The target is a pyrin domain-containing protein from the common wall lizard, *Podarcis muralis*. Pyrin domains are small helical modules best known for assembling inflammasome signalling complexes.

Target sequence: MEKTIADCLMSTLENLWEDELKRFKLKLNEFPLREGYDNIPLGTLEKADAVDLSHHLLSFYLEDYAVQVTAEVLRAINCRNEAQRLLVLTGKE

The site is a mostly helical surface with a strongly acidic character. Glu14, Glu18, Asp19, Glu20 and Glu82 supply negative charge, while Leu16, Trp17 and Leu89 offer greasy surface. Asn15 sits among them as a polar anchor, and Lys3 and Arg85 are the positive exceptions.

The binder is a nanobody, a single antibody domain that reaches its target through three loops, CDR1, CDR2 and CDR3. Residues are numbered sequentially along each chain, not by an antibody scheme.

Starting binder: QVQLVESGGGLVQPGRSLRLSCAASGYPFSYLLMAWYRQAPGKQRELVASIKGGGSARYADSVKGRFTISRDNGKNTVYLQMNSLKPEDTAVYYCNVYGRDYWGQGTQVTVSS

Predicted starting complex, target first:
Amino acid sequence: MEKTIADCLMSTLENLWEDELKRFKLKLNEFPLREGYDNIPLGTLEKADAVDLSHHLLSFYLEDYAVQVTAEVLRAINCRNEAQRLLVLTGKE
Amino acid sequence: QVQLVESGGGLVQPGRSLRLSCAASGYPFSYLLMAWYRQAPGKQRELVASIKGGGSARYADSVKGRFTISRDNGKNTVYLQMNSLKPEDTAVYYCNVYGRDYWGQGTQVTVSS
Repeated sequence: MEKTIADCLMSTLENLWEDELKRFKLKLNEFPLREGYDNIPLGTLEKADAVDLSHHLLSFYLEDYAVQVTAEVLRAINCRNEAQRLLVLTGKE
Repeated sequence: QVQLVESGGGLVQPGRSLRLSCAASGYPFSYLLMAWYRQAPGKQRELVASIKGGGSARYADSVKGRFTISRDNGKNTVYLQMNSLKPEDTAVYYCNVYGRDYWGQGTQVTVSS
């Protein structure tokens, strides 16, 4: 198995247009989370490229929840194809 | 490994057309956001057009209405149709996955009288 959850998150985020990535960051900062999790600070997100974001998502939310949060935020910004692709790649559809 | 090969460049007169091709070998890329970039001598590389797997496309203002990006996912190929070419379109044209920072040789387009 050659593709990690981090790799799947990174490749998904690398295929967003720059404005979509900006919207992703803003939506992620405000996104309602399960009890016990905090939103990633906007200052941290603003500086992050796709590689940084994949690591932040895993650090803040761990593997399974990171995938779920990422897919839900992608849907909320109308990147539904990218969300579905992530779920397929990670086996969480 | 994905290998991307650009072709279709050449020397043409202003007002003429060229069609560039970008072929992927080894792997399907039907879900990837693909893009054409160009770099003129002494200038930075710039994004020209991009296309999602579903066909949604975007263009730089300088080429809107003249260039059309398209893809054939069955052939793992992306195209750039360049109409009404101008001398300022002269550049090496590169195909890539959007945002990736690895570049092949590109294909030269020269628009000159």

In the starting model, CDR1 places Tyr31 against the target's Arg85 and Leu33 against Asn15 and Trp17. In CDR2, Ser50 hydrogen-bonds to Trp17, Lys52 forms salt bridges with Glu20 and Glu82, and Arg58 pairs with Asp19. Lys52 and Arg58 also lie against Trp17, as does Tyr98 from CDR3, which touches Leu16 too. All structures and outcomes here come from computation, not from experiments. Each candidate is compared with the baseline, meaning the best design so far, and replaces it only if it is predicted to do better.

Introducing R58V into the binder is predicted to lower its affinity for the target. In the baseline, the CDR2 residue Arg58 rests on the target's Trp17 and forms a salt bridge with Asp19. Valine is neutral, so it cannot replace that charge pairing, which is a likely reason for the loss. The model does not settle on a reliable position for Val58, and the baseline stays as it was.

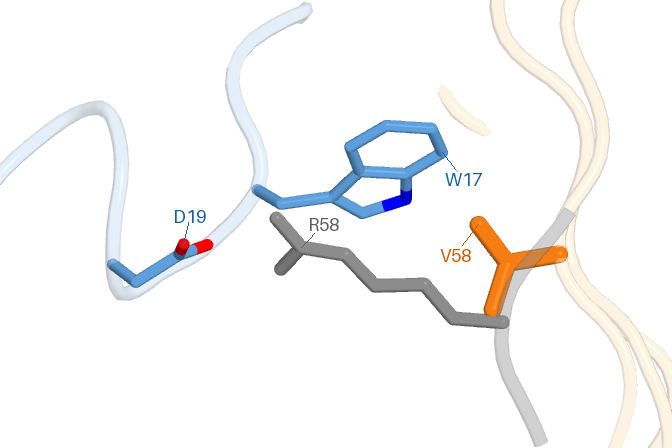
R58V in close-up, with the old side chain in gray, the new one in orange and the target's Trp17 and Asp19 in blue. Throughout, dashed lines are the polar contacts of just the one model drawn; the discussion ignores those that don't recur across predictions.

What happens to predicted binding with L33I/S50V is that it goes down. Leu33, in CDR1, packs on the target's Asn15 and Trp17, and its backbone hydrogen-bonds to Asn15. Ser50, in CDR2, hydrogen-bonds to Trp17. Valine has no polar side-chain group with which to keep that last bond, a plausible part of the problem. The two mutations arrive together, though, and neither new residue is placed with confidence, so the blame can't be divided. The baseline is unchanged.

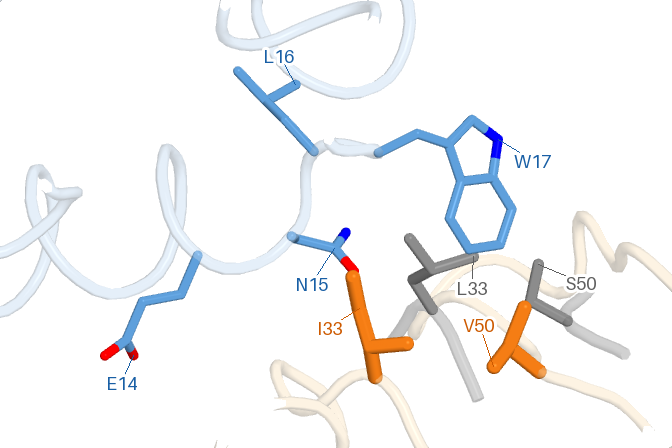
L33I/S50V in close-up, with the target's Glu14, Asn15, Leu16 and Trp17.

If we introduce R58Y, what we should see, according to the prediction, is looser binding. Tyrosine is aromatic and could in principle suit the target's Trp17, but it carries no positive charge for Asp19. As with valine, losing that charge probably matters. Tyr58 has no dependable modelled position, so its actual contacts remain unclear. Arg58 stays in the baseline.

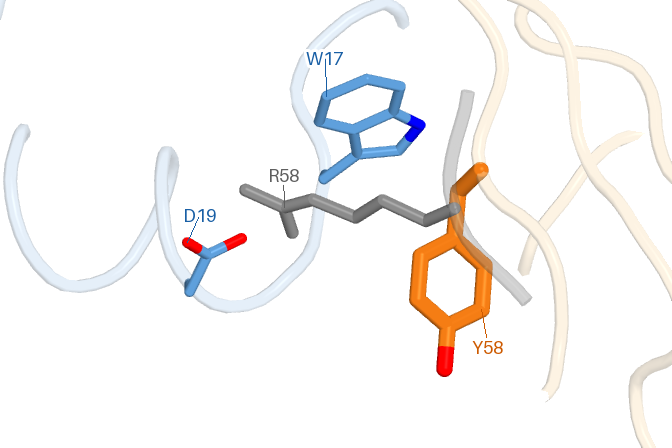
R58Y in close-up, with the target's Trp17 and Asp19.

With A57K in place, predicted binding rises. Ala57, in CDR2, has no steady contact with the target, and Lys57 manages only a marginal touch on Trp17. Elsewhere, the binder's Lys52 now also packs on the target's Glu82. Another positive charge facing an acidic surface may help at a distance, but the direct contacts don't explain the gain. A57K is carried forward into the new baseline.

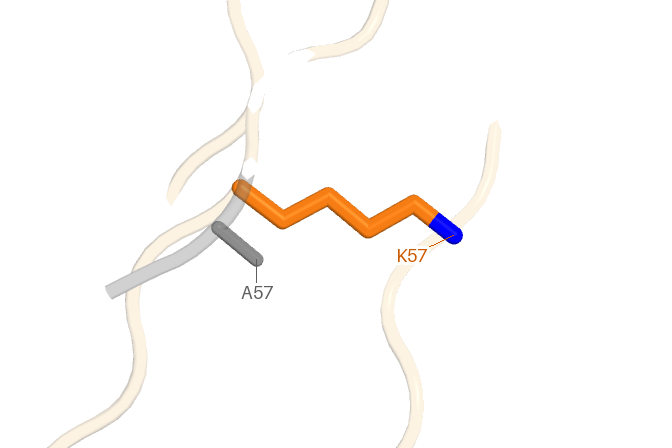
A57K in close-up, with no target residue close enough to be drawn.

Versus the baseline, L33Q is predicted to bind worse. Leu33 packs on the target's Asn15 and Trp17. Glutamine is longer and polar, and probably a poorer partner for the greasy face of Trp17. The model gives no trustworthy placement for Gln33, so that remains an inference. Leu33 is kept.

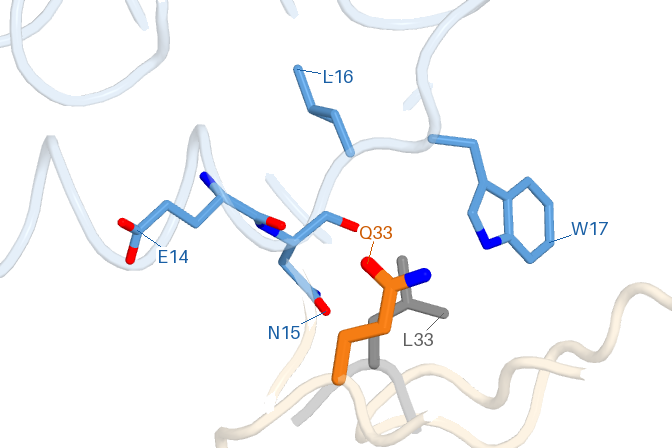
L33Q in close-up, with the target's Glu14, Asn15, Leu16 and Trp17.

Within the binder, the Y31W/L33M change is predicted to increase its affinity for the target. Both residues are in CDR1. Tyr31 leaned on the target's Arg85, whereas Trp31 packs on Leu89. Met33 keeps the contacts with Asn15 and Trp17, adds Leu16, and hydrogen-bonds to Asn15 through its backbone. Larger, greasier side chains plausibly suit these hydrophobic neighbours. Beyond CDR1, Ser56 gains packing on Trp17 and Arg100 a salt bridge with Glu14, while Lys52 loses its packing on Glu82. The pair can't be credited separately, and both mutations join the baseline.

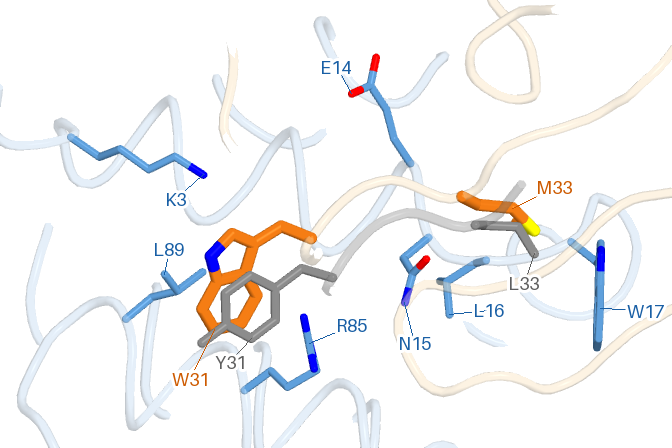
Y31W/L33M in close-up, with the target's Lys3, Glu14, Asn15, Leu16, Trp17, Arg85 and Leu89.

Introducing S50A into the binder is predicted to lower its affinity for the target by a large margin. Ser50 hydrogen-bonds to the target's Trp17. Ala50 still packs on that tryptophan but has no side-chain hydroxyl, so the lost polar contact is a likely cause. The damage also spreads: Trp31 no longer packs on Leu89, Gly53 loses its backbone hydrogen bond to Asn15, and Ser56 comes off Trp17. The baseline keeps Ser50.

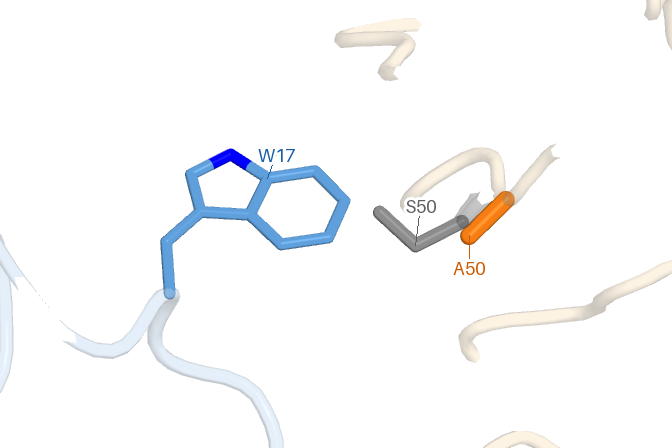
S50A in close-up, with the target's Trp17.

What happens to predicted binding with Y27F/R100A is that it goes down sharply. Tyr27, in CDR1, makes only slight contact with the target's Lys3, and Phe27 makes none that lasts. Arg100, in CDR3, has a salt bridge with Glu14 that neutral Ala100 cannot form. That lost charge pair is the more obvious suspect, although the mutations were not separated. Gly53's backbone bond to Asn15, Ser56's packing on Trp17 and the hydrogen bond from Tyr98's side chain to the backbone of Glu18 vanish as well. The baseline stands.

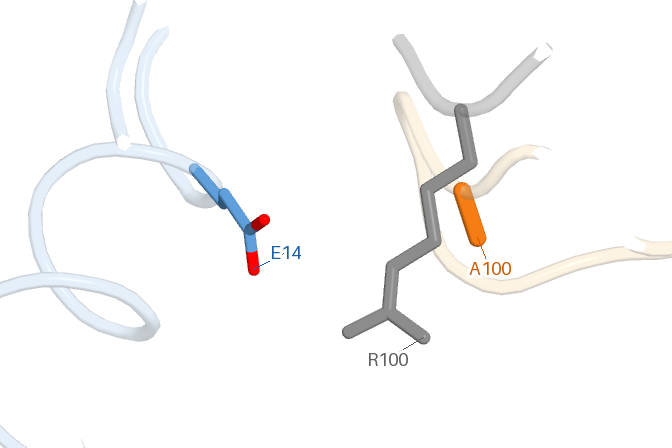
R100A, from the Y27F/R100A candidate, in close-up with the target's Glu14.

If we introduce S56L/Y98N, what the prediction shows is looser binding. Ser56, in CDR2, packs on the target's Trp17, yet the bulkier Leu56 only grazes it. In CDR3, Tyr98 also packs on Trp17 and hydrogen-bonds to the backbone of Glu18. Asn98 bonds instead to the backbone of Glu14. Asparagine has no aromatic ring to lay against Trp17, which may contribute, but the two changes remain entangled. Neither is kept.

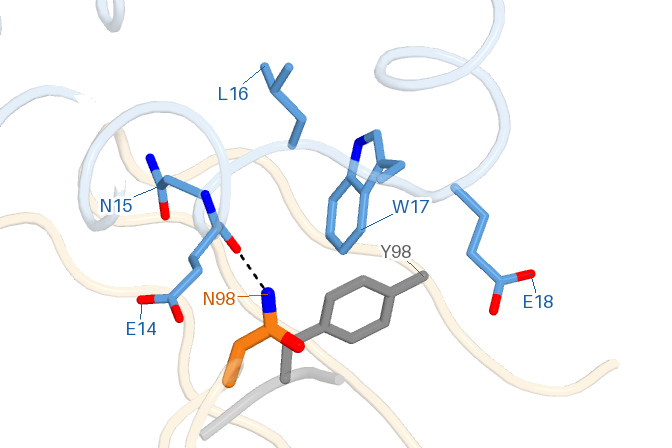
Y98N, from the S56L/Y98N candidate, in close-up with the target's Glu14, Asn15, Leu16, Trp17 and Glu18.

With Y98G in place, predicted binding falls a long way. This time position 98 changes alone. Tyr98's packing on the target's Trp17 and its bond to the backbone of Glu18 both go, leaving Gly98 with a faint contact to Glu14. Glycine has no side chain to do either job, which probably explains the drop. Tyr98 remains in the baseline.

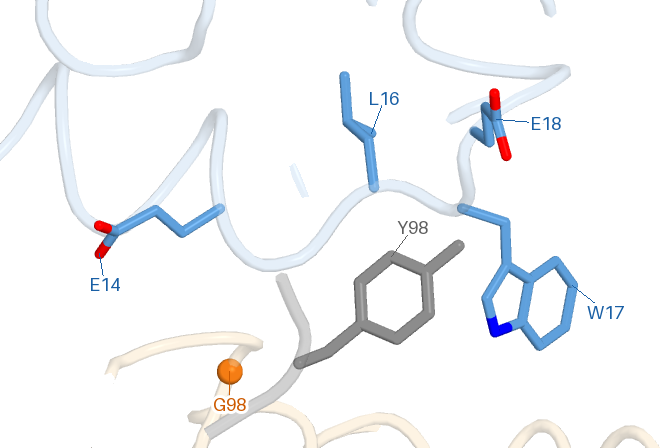
Y98G in close-up, with the target's Glu14, Leu16, Trp17 and Glu18.

Versus the baseline, G53A is predicted to bind far better. The CDR2 residue keeps its backbone hydrogen bond to the target's Asn15, so the direct contact is unchanged. The visible difference lies in CDR1, where Trp31 now packs on Asp7 and Cys8 and gains a backbone hydrogen bond to Ser11. Ser56 loses its packing on Trp17. Alanine adds only a small methyl group, and the contacts don't show why it has such a broad effect. G53A enters the baseline.

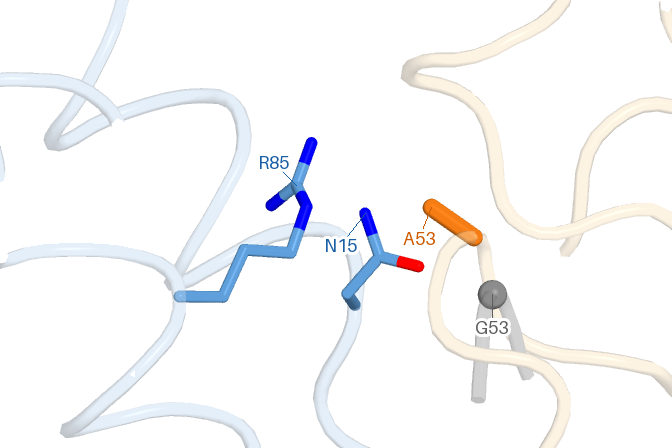
G53A in close-up, with the target's Asn15 and Arg85.

Within the binder, the W31R change is predicted to decrease its affinity for the target. Trp31 packs on the target's Lys3, Asp7, Cys8, Ser11 and Leu89, with backbone hydrogen bonds to Ser11 and Asn15. Arg31 keeps only the packing on Lys3 and the bond to Asn15. It also brings its positive charge close to that of Lys3, a likely source of repulsion on top of the lost aromatic surface. Trp31 is retained.

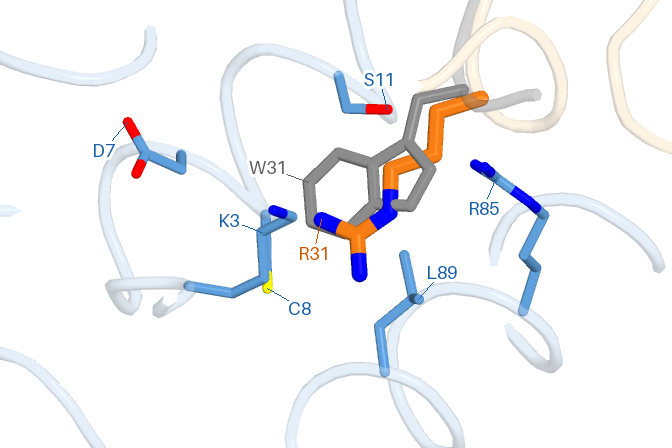
W31R in close-up, with the target's Lys3, Asp7, Cys8, Ser11, Arg85 and Leu89.

Introducing W31Q into the binder is predicted to lower its affinity for the target severely. Gln31 hydrogen-bonds to the target's Lys3 and still packs on Leu89, but the contacts with Asp7, Cys8 and Ser11 are gone. Lys52 also loses its side-chain bond to the backbone of Asn15 and its packing on Glu82, while Ser56 regains Trp17. A smaller, polar side chain probably cannot replace tryptophan's broad surface. The baseline is unchanged.

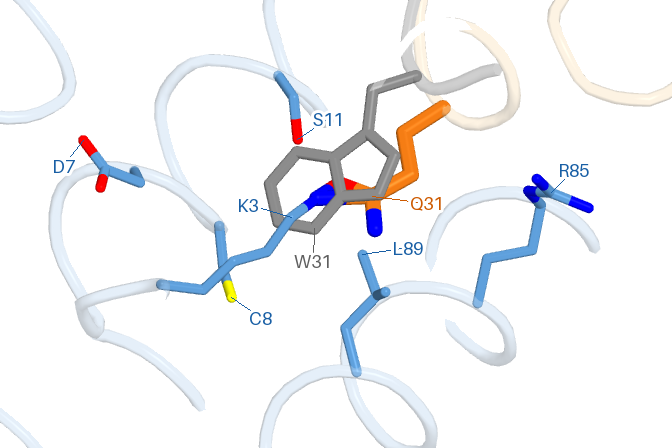
W31Q in close-up, with the target's Lys3, Asp7, Cys8, Ser11, Arg85 and Leu89.

What happens to predicted binding with K52Y/Y98F is that it goes down heavily. Lys52 forms salt bridges with the target's Glu20 and Glu82, bonds to the backbone of Asn15, and packs on Asn15, Trp17 and Glu82. Tyrosine cannot supply its positive charge. Phe98 keeps an aromatic ring but lacks the hydroxyl of Tyr98. Either loss could hurt, and with neither residue confidently placed, their shares are unknown. Both originals stay.

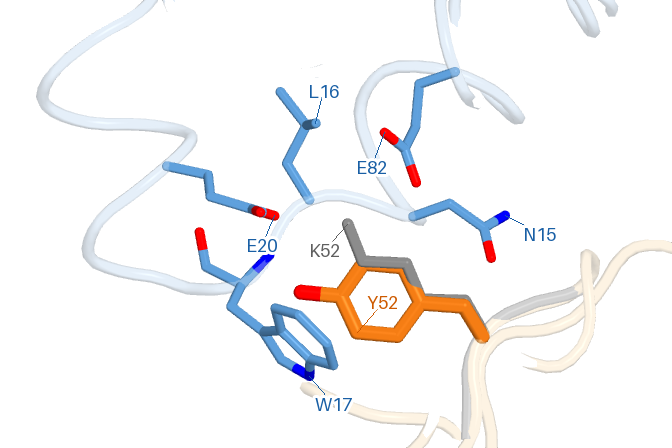
K52Y, from the K52Y/Y98F candidate, laid onto the earlier design's pose with the target's Asn15, Leu16, Trp17, Glu20 and Glu82.

If we introduce R58D/Y98L, what we should see, by prediction, is much looser binding. Asp58 replaces a positive charge with a negative one opposite the target's Asp19, so repulsion is likely where there was a salt bridge. Leu98 is greasy but has neither the ring nor the hydroxyl of Tyr98. The modelled positions of both are uncertain, and the combined result can't be split. The baseline holds.

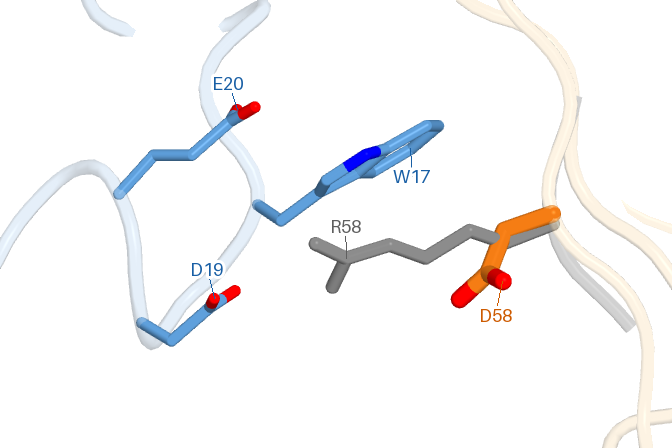
R58D, from the R58D/Y98L candidate, in close-up with the target's Trp17, Asp19 and Glu20.

With A53G/Y98D in place, predicted binding falls dramatically. Gly53 undoes the earlier glycine-to-alanine change, while Asp98 puts a negative charge near the target's Glu14 and Glu18. Charge repulsion is a reasonable suspicion, but the reversal at position 53 may contribute too. Neither residue has a pose firm enough to read contacts from. Ala53 and Tyr98 are kept.

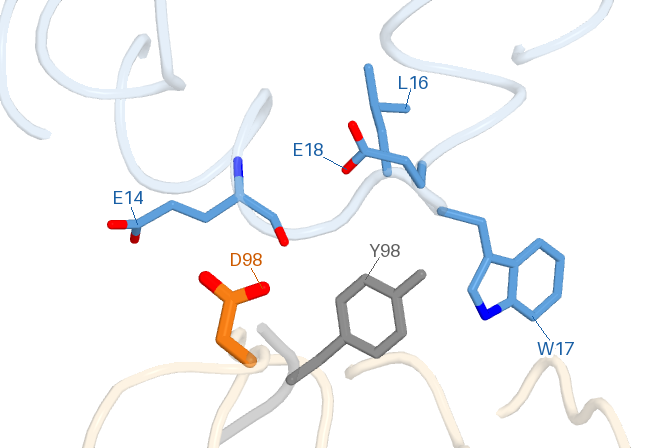
Y98D, from the A53G/Y98D candidate, in close-up with the target's Glu14, Leu16, Trp17 and Glu18.

Versus the baseline, R100P is predicted to bind far worse. Arg100's salt bridge with the target's Glu14 shrinks to a weak touch from Pro100, which has no charge to offer. Trp31 also loses its packing on Asp7, and Tyr98 its bond to the backbone of Glu18. The missing charge pair is the simplest explanation. Arg100 stays.

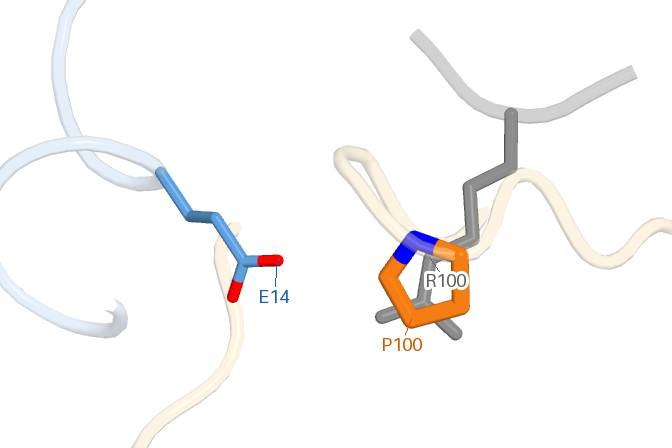
R100P in close-up, with the old binder laid onto the new pose and the target's Glu14 shown.

The overall best design therefore carries Y31W, L33M, G53A and A57K, and is predicted to bind far better than the starting binder.

Final binder: QVQLVESGGGLVQPGRSLRLSCAASGYPFSWLMMAWYRQAPGKQRELVASIKAGGSKRYADSVKGRFTISRDNGKNTVYLQMNSLKPEDTAVYYCNVYGRDYWGQGTQVTVSS

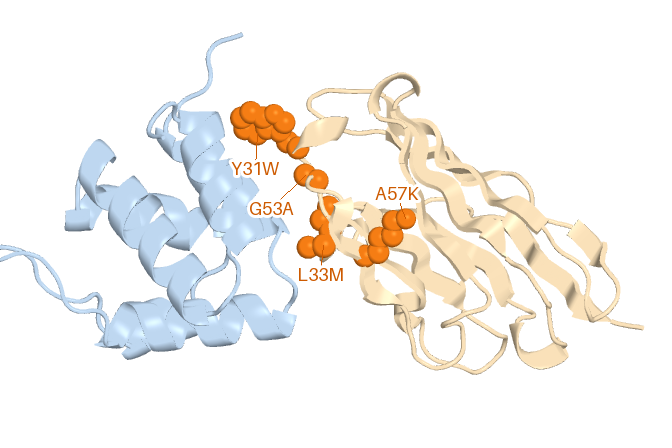
The whole final complex, with the target in pale blue, the binder in pale orange and the side chains that differ from the start as orange spheres.

What does this target want from a binder? The predictions favor positive charge against its acidic patches: Lys52 facing Glu20 and Glu82, Arg58 facing Asp19, and Arg100 facing Glu14. Neutral replacements at 58 do worse, and so does proline at 100. The aspartate at 58 and the tyrosine at 52 were tested only alongside other changes, so their own effects are less certain.

The predictions also favor a broad aromatic at position 31, where arginine and glutamine both lose ground to tryptophan, and an unbranched, greasy methionine at 33, though its benefit was never separated from that of Trp31. Position 50 wants a small side chain that can hydrogen-bond to Trp17. Position 98 favors tyrosine, which combines a ring for Trp17 with a hydrogen bond to the backbone of Glu18. Glycine there is clearly unfavorable on its own, while the other replacements came with partners.

Alanine at 53 and lysine at 57 are both predicted to help, although their direct contacts explain little. The main things to avoid are removing positive charge beside the acidic residues, adding negative charge there, and trading Trp31's wide surface for something smaller or polar.